# Side-chain replacements in a minibinder against a TIGR00725 family protein

The target is a bacterial TIGR00725 family protein: MKRRKIIAVIGGAEASDKYLTIAEEVGSLIAKGNAILVTGGMGGVMTSASKGAKEANGLVIGILPTLERESANPYVDIPIVTGLSQARNLIIARTCDCAIAINGKYGTLSEIAYCLMYDVPVIGIDTWKIDAPIIEAKNAAEAVELAFKAIS

The starting design is a 65-residue minibinder: RRAKIIRMLKALLQMIKSELANSSDALDREDLRDFIESFKVLIVLAKALQEEERRRNGLGGHHNN

Backbone model:
């Protein structure tokens, strides 16, 4: 049986309204494309993407840095506790087929690095401009289109 | 490819160390220290993956599809 694709959304636990709006749209479009959303399960971009996916009847996995399922944002269907703090980002990178990174700071940079180490495609919206193969997208629709293209 | 990723990770680690040296905010400094440790782990993992890749691809000509 062919498994459903899994798309990660990466971004800060705190983000401006601009990026929260983009994250919600990204989550919605991932769900509408019948892919599973995975995030770090916490706040900010992770919450907004999870909300968008849930409202589009998608399945949402949260890979939590904490020891308690209750720390997950309210839109996570399957909270996976790790207690690994930032090291849990390895699990996200090894689980997803590709990642969409939305702005973010050093936590987001760490997640991008894990993906690149395992040859997971990374699409970026207003995120780190580093000497690495990050596929630039201007908006949510383009990012999700590129994500599905990268994993087809 | 692993060599490029390791070089990138080392450059990012130095950038984060520089940011820590210039920061005066106690909470920001604590976060930066955590990221430094995370990137050190990333470099160790990337080197381990590079060594595994070398063995699989064979310095003696072994190949895998």
């Amino acid at each position: 049986m062919k498994r459903r694709k899994i798309i990660a959304v990466i971004g800060g636990a705190e983000a401006s309204d601009k990026y929260l709006t983009i994250a919600e749209e990204v989550g919605s479009l991932i769900a509408k494309g019948n892919a599973i959303l995975v995030t770090g399960g916490m706040g900010g971009v992770m919450t907004s993407a999870s909300k968008g996916a849930k409202e589009a009847n998608g399945l949402v996995i949260g890979i939590l840095p904490t020891l308690e399922r209750e720390s997950a944002n309210p839109y996570v269907d399957i909270p996976i506790v790790t207690g690994l703090s930032q090291a849990r980002n390895l699990i996200i990178a090894r689980t997803c087929d590709c990642a969409i990174a939305i702005n973010g700071k050093y936590g987001t940079l760490s997640e991008i690095a894990y993906c690149l180490m395992y040859d997971v495609p990374v699409i970026g919206i207003d995120t780190w401009k580093i000497d690495a193969p990050i596929i630039e997208a201007k908006n949510a629709a383009e990012a999700v289109e590129l994500a599905f293209k990268a994993i087809s | 490819r692993r060599a490029k990723i390791i070089r990138m990770l080392k450059a990012l680690l130095q950038m984060i160390k520089s940011e820590l040296a210039n920061s005066s905010d106690a909470l920001d400094r604590e976060d930066l220290r955590d990221f430094i440790e995370s990137f050190k782990v990333l470099i160790v993992l990337a080197k381990a993956l590079q060594e595994e890749e070398r063995r699989r691809n064979g310095l003696g000509g072994h190949h895998n599809n």

The site on the target is mostly helical. Helices supply Q86, A87, Y106, G107, L109, S110, A113, Y114, L116, M117 and Y118, while loops supply W128, I130 and D131. All structures and effects on binding are computed rather than measured, so they may be mistaken.

Each step modifies the reference, the best design so far. Replacements always refer to the binder.

## 1. E19D+L49I

Binder E19 lies in helix 1 and L49 in helix 2. Their contacts are unknown because the starting design cannot be placed reliably on the target. The pair ranks about level with the start, which remains the reference. The variant's placement is also uncertain.

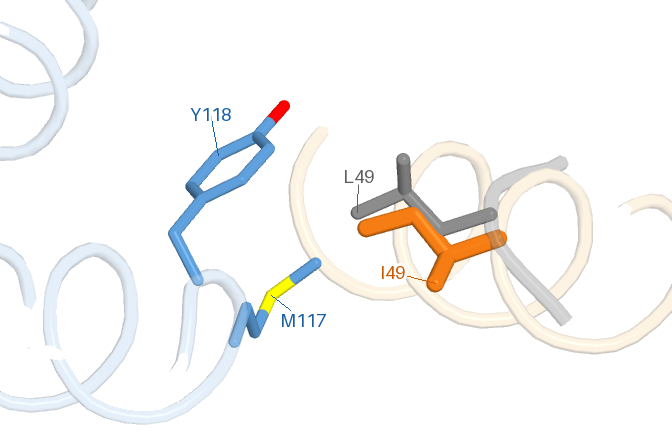
L49I near target M117 and Y118, with the old side chain gray, the new one orange and target residues blue. Dashes in these pictures mark polar contacts in a single prediction; the description keeps to bonds found in a majority of the models.

## 2. L42E

Binder L42, in helix 2, has no assignable contacts yet. Glutamate ranks lower and is dropped. No trustworthy pose explains this, although a charge would be costly if the position is buried.

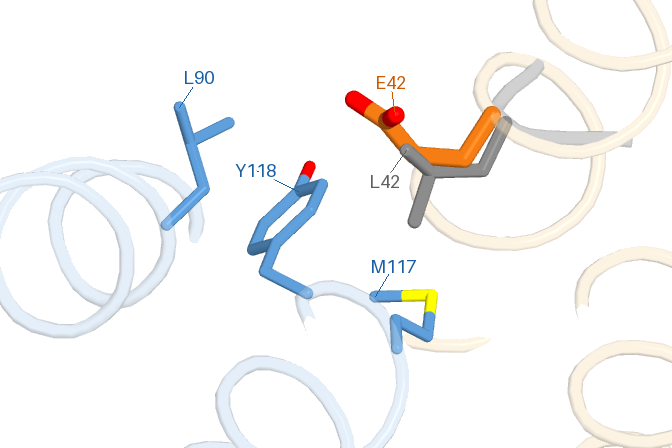
L42E with target L90, M117 and Y118, the old binder laid onto the new pose.

## 3. R2F+S38H

Binder R2 in helix 1 and S38 in helix 2, both without known partners, become aromatic. The variant is superior by the score and becomes the reference.

The complex is now well defined. F2 rests against target M117, while H38 lies against target Q86, A87 and Y114 and hydrogen-bonds to Y114. The rings plausibly help anchor the helices, but neither can be credited alone.

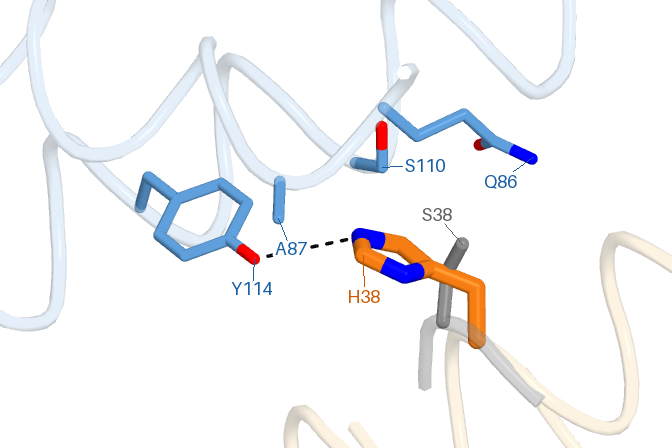
S38H with target Q86, A87, S110 and Y114.

## 4. L45S

Binder L45, in helix 2, contacts target Y114 and M117. Predicted affinity decreases with serine, so leucine stays. The pose becomes uncertain, probably because a small polar side chain cannot cover this hydrophobic patch.

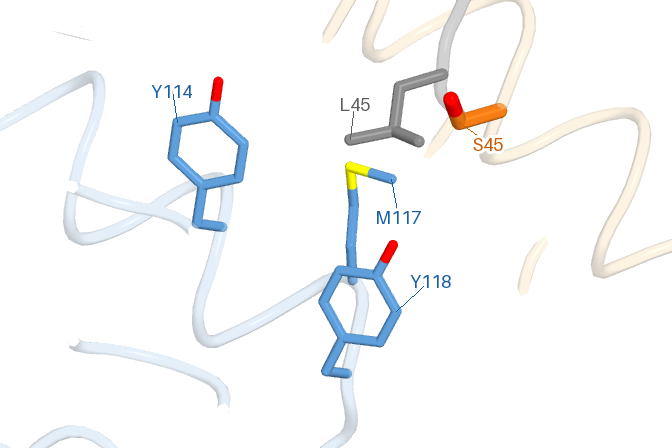
L45S with target Y114, M117 and Y118.

## 5. H38M

Binder H38 touches target Q86 and A87 and hydrogen-bonds to Y114. Methionine is inferior by the score and is set aside. The variant has no reliable placement, suggesting that a flexible, nonpolar chain cannot stand in for histidine's shape and hydrogen bonding.

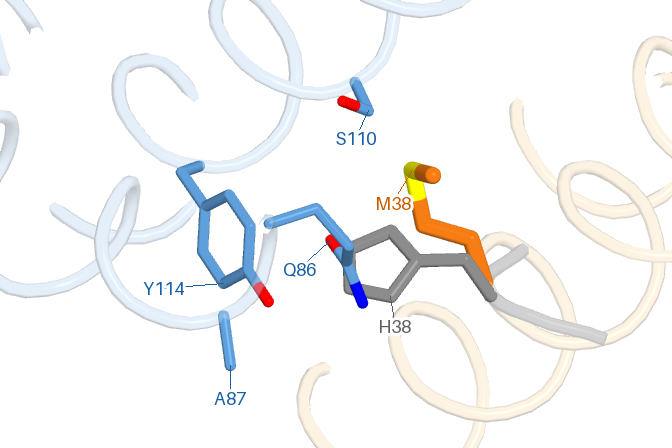
H38M with target Q86, A87, S110 and Y114.

## 6. F35M+L42G

In helix 2, binder F35 covers target Q86, Y106 and G107, and binder L42 meets target S110, Y114 and M117. The pair ranks far lower and is discarded.

No dependable pose remains. Glycine removes the leucine side chain and tends to destabilize helices. That explanation fits the decline with L42E, though F35M may also contribute.

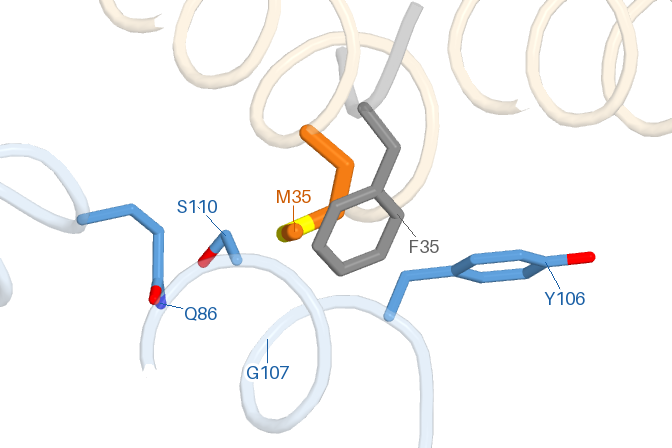
F35M with target Q86, Y106, G107 and S110.

## 7. K4V+M8I

In helix 1, binder K4 forms a salt bridge with target D131, and binder M8 sits against target L116 and I130. Predicted affinity decreases, and the reference stands.

The new contacts cannot be assigned. Valine cannot form the salt bridge, and both new residues are β-branched, which suits helices less well. Either replacement could be responsible.

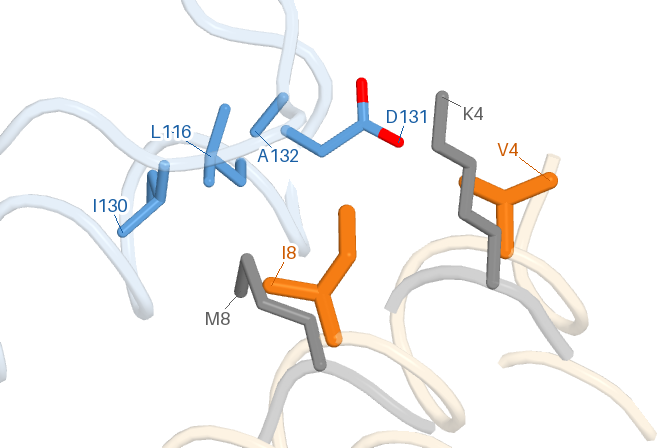
K4V+M8I with target L116, I130, D131 and A132.

## 8. M8Y

Here binder M8, which contacts target L116 and I130, changes alone. Tyrosine is far inferior by the score, so methionine stays. The binder loses its defined placement, perhaps because a bulky, rigid ring cannot fit where a flexible chain does.

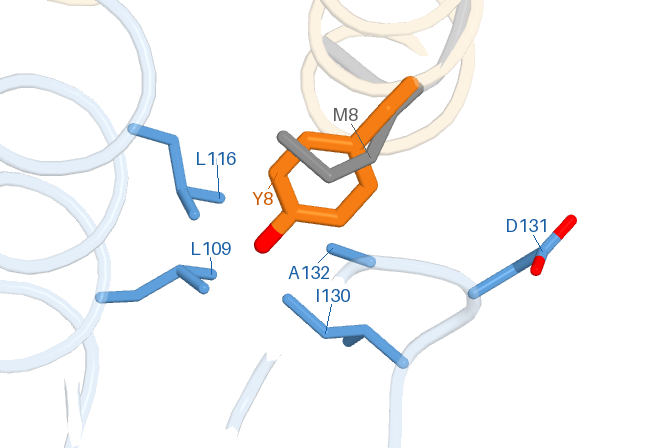
M8Y with target L109, L116, I130, D131 and A132.

## 9. L45M

Binder L45, lying against target Y114 and M117, becomes methionine. The ranking is essentially unchanged, and the reference keeps leucine.

M45 reaches the same partners, although binder E19 loses its packing and hydrogen bond with target Y106. Taken with L45S, this suggests that position 45 needs hydrophobic bulk more than an exact shape.

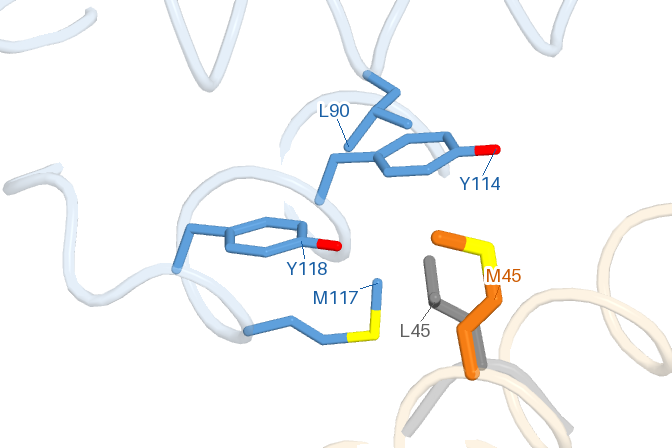
L45M with target L90, Y114, M117 and Y118.

## 10. R1Y

Binder R1, in the N-terminal loop, forms a salt bridge with target D119 and a hydrogen bond to the backbone of target M117. Tyrosine ranks lower and is not kept. Its pose is unreliable, and losing the positive charge beside D119 is a likely cause.

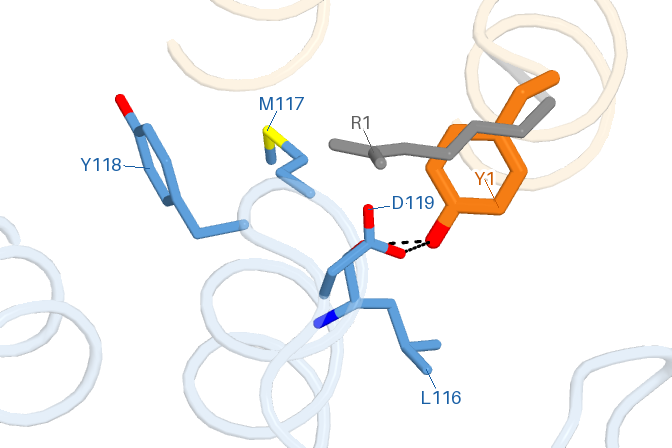
R1Y with target L116, M117, Y118 and D119.

## 11. E19D

Binder E19 touches target Y106 and hydrogen-bonds to it. With aspartate, predicted affinity increases, giving a new reference.

D19 keeps the same interactions, so contacts alone do not explain the gain. A shorter chain may give up less freedom on binding. The level result in step 1 came with L49I and a different background.

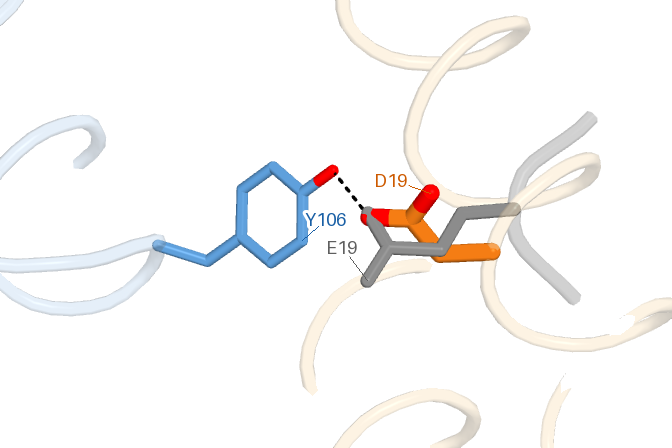
E19D with target Y106.

## 12. F35H

Binder F35 lies across target Q86, Y106 and G107. Histidine ranks higher and is carried forward.

H35 retains only Y106, and elsewhere binder K4 stops packing against target D131. These losses do not explain an improvement, but a smaller, more polar ring may suit the partly polar surroundings.

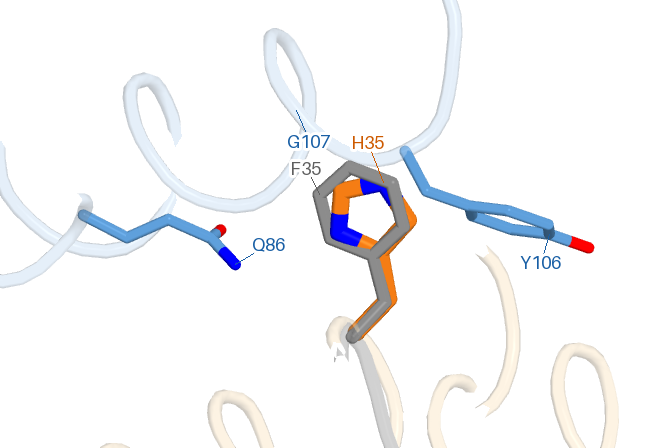
F35H with target Q86, Y106 and G107.

## 13. H38D+L49I

Binder H38 engages target Q86, A87 and Y114, while binder L49 contacts target M117 and Y118. This combination is inferior by the score, and neither replacement is kept.

D38 reaches only Q86, losing the Y114 hydrogen bond, and I49 reaches only Y118. Binder L42 gains contact with target A113, apparently too little to compensate. The cost cannot be assigned to either replacement alone.

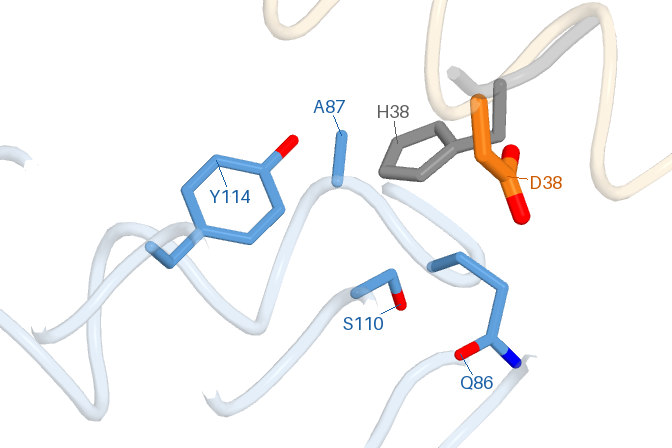
H38D with target Q86, A87, S110 and Y114.

## 14. M15Q

Binder M15, in helix 1, leans on target W128. Predicted affinity holds about steady, so the reference is unchanged. Q15 instead hydrogen-bonds to target Y106, possibly trading hydrophobic packing for a polar interaction of similar worth.

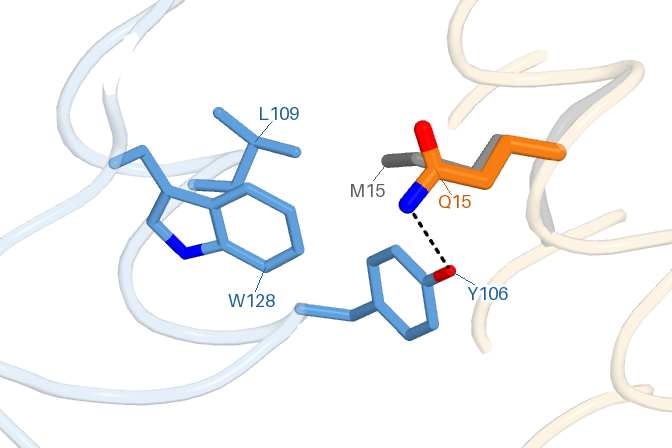
M15Q with target Y106, L109 and W128.

## 15. L12A

Binder L12, in helix 1, contacts target L109. Alanine is far superior by the score, and this variant becomes the reference.

A12 only grazes target Y106 and L109, but other binder residues gain packing: K4 against target D131, I5 against target L116, and M8 against target L109. The likely inference is that leucine props the helix away from the surface, whereas alanine lets it settle.

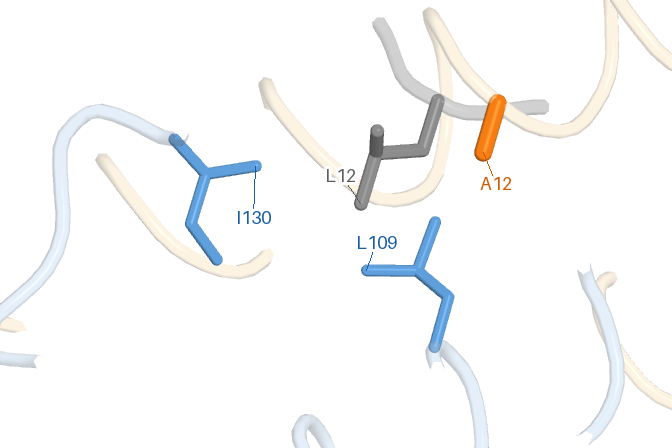
L12A with target L109 and I130.

## 16. K4R

Binder K4 lies against target D131 and forms a salt bridge with it. Arginine ranks about the same, and lysine stays. R4 preserves these interactions, suggesting that positive charge matters more than the group carrying it.

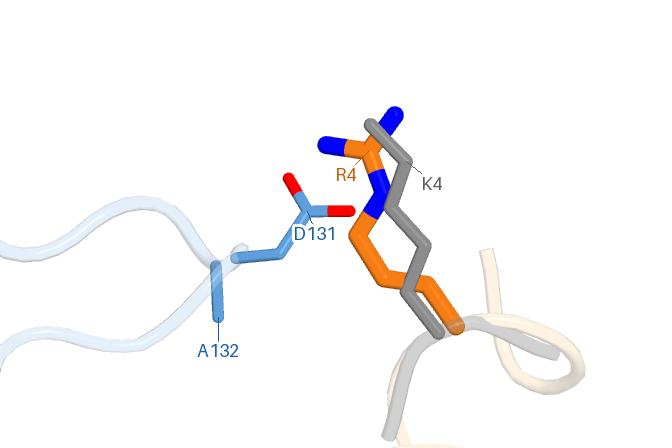
K4R with target D131 and A132.

## 17. H35N

Binder H35 rests on target Y106. Asparagine is comparable by the score, so histidine remains. N35 keeps that contact and adds a hydrogen bond to target Q86, whose benefit may be offset by the cost of shedding bound water.

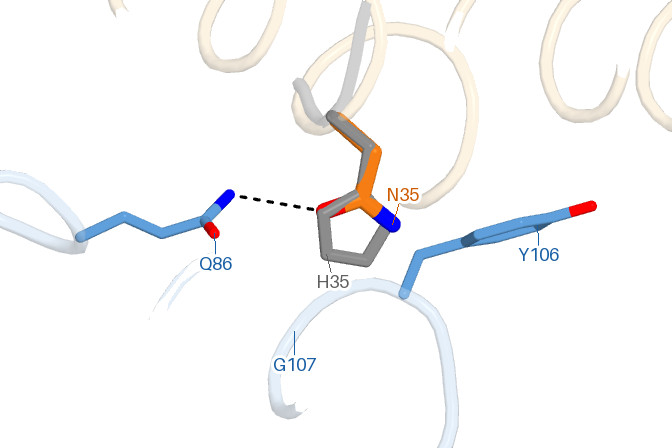
H35N with target Q86, Y106 and G107.

## The final design and what the target wants

The best design overall carries R2F+L12A+E19D+F35H+S38H and ranks far higher than the start, with a confidently predicted interface.

Its sequence is: RFAKIIRMLKAALQMIKSDLANSSDALDREDLRDHIEHFKVLIVLAKALQEEERRRNGLGGHHNN

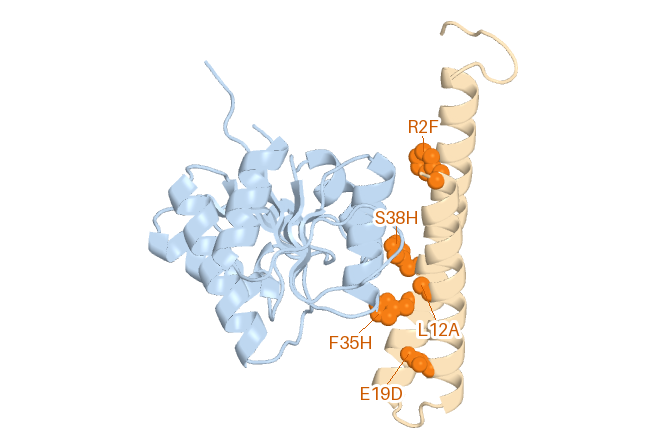
The final complex, with the target pale blue, the binder pale orange and side chains that differ from the start as orange spheres.

The predictions favor hydrophobic coverage of target M117 and its neighbors, supplied by binder F2, I5, L42, L45, A46 and L49. Leucine is preferred to glutamate at position 42, and leucine or methionine serves at 45. Target Y106 is another hub, surrounded by binder M15, I16, D19, L32, H35 and F39. Here the predictions favor aspartate at 19 and histidine or asparagine at 35, while 15 accepts methionine or glutamine. Binder I5, I16, L32, F39 and A46 are never varied, so their roles rest on modelled contacts alone.

Elsewhere, the favored binder has histidine at 38 to hydrogen-bond with target Y114, and positive charges at 1 and 4 facing target D119 and D131. Flexible methionine at 8 and small alanine at 12 appear to let helix 1 fit closely.

For higher predicted affinity, avoid tyrosine at binder positions 1 and 8, leucine's bulk at 12, methionine at 38, negative charge at 42 and serine at 45. Aspartate at 38 and glycine at 42 also look unfavorable, although each is tested only alongside another replacement.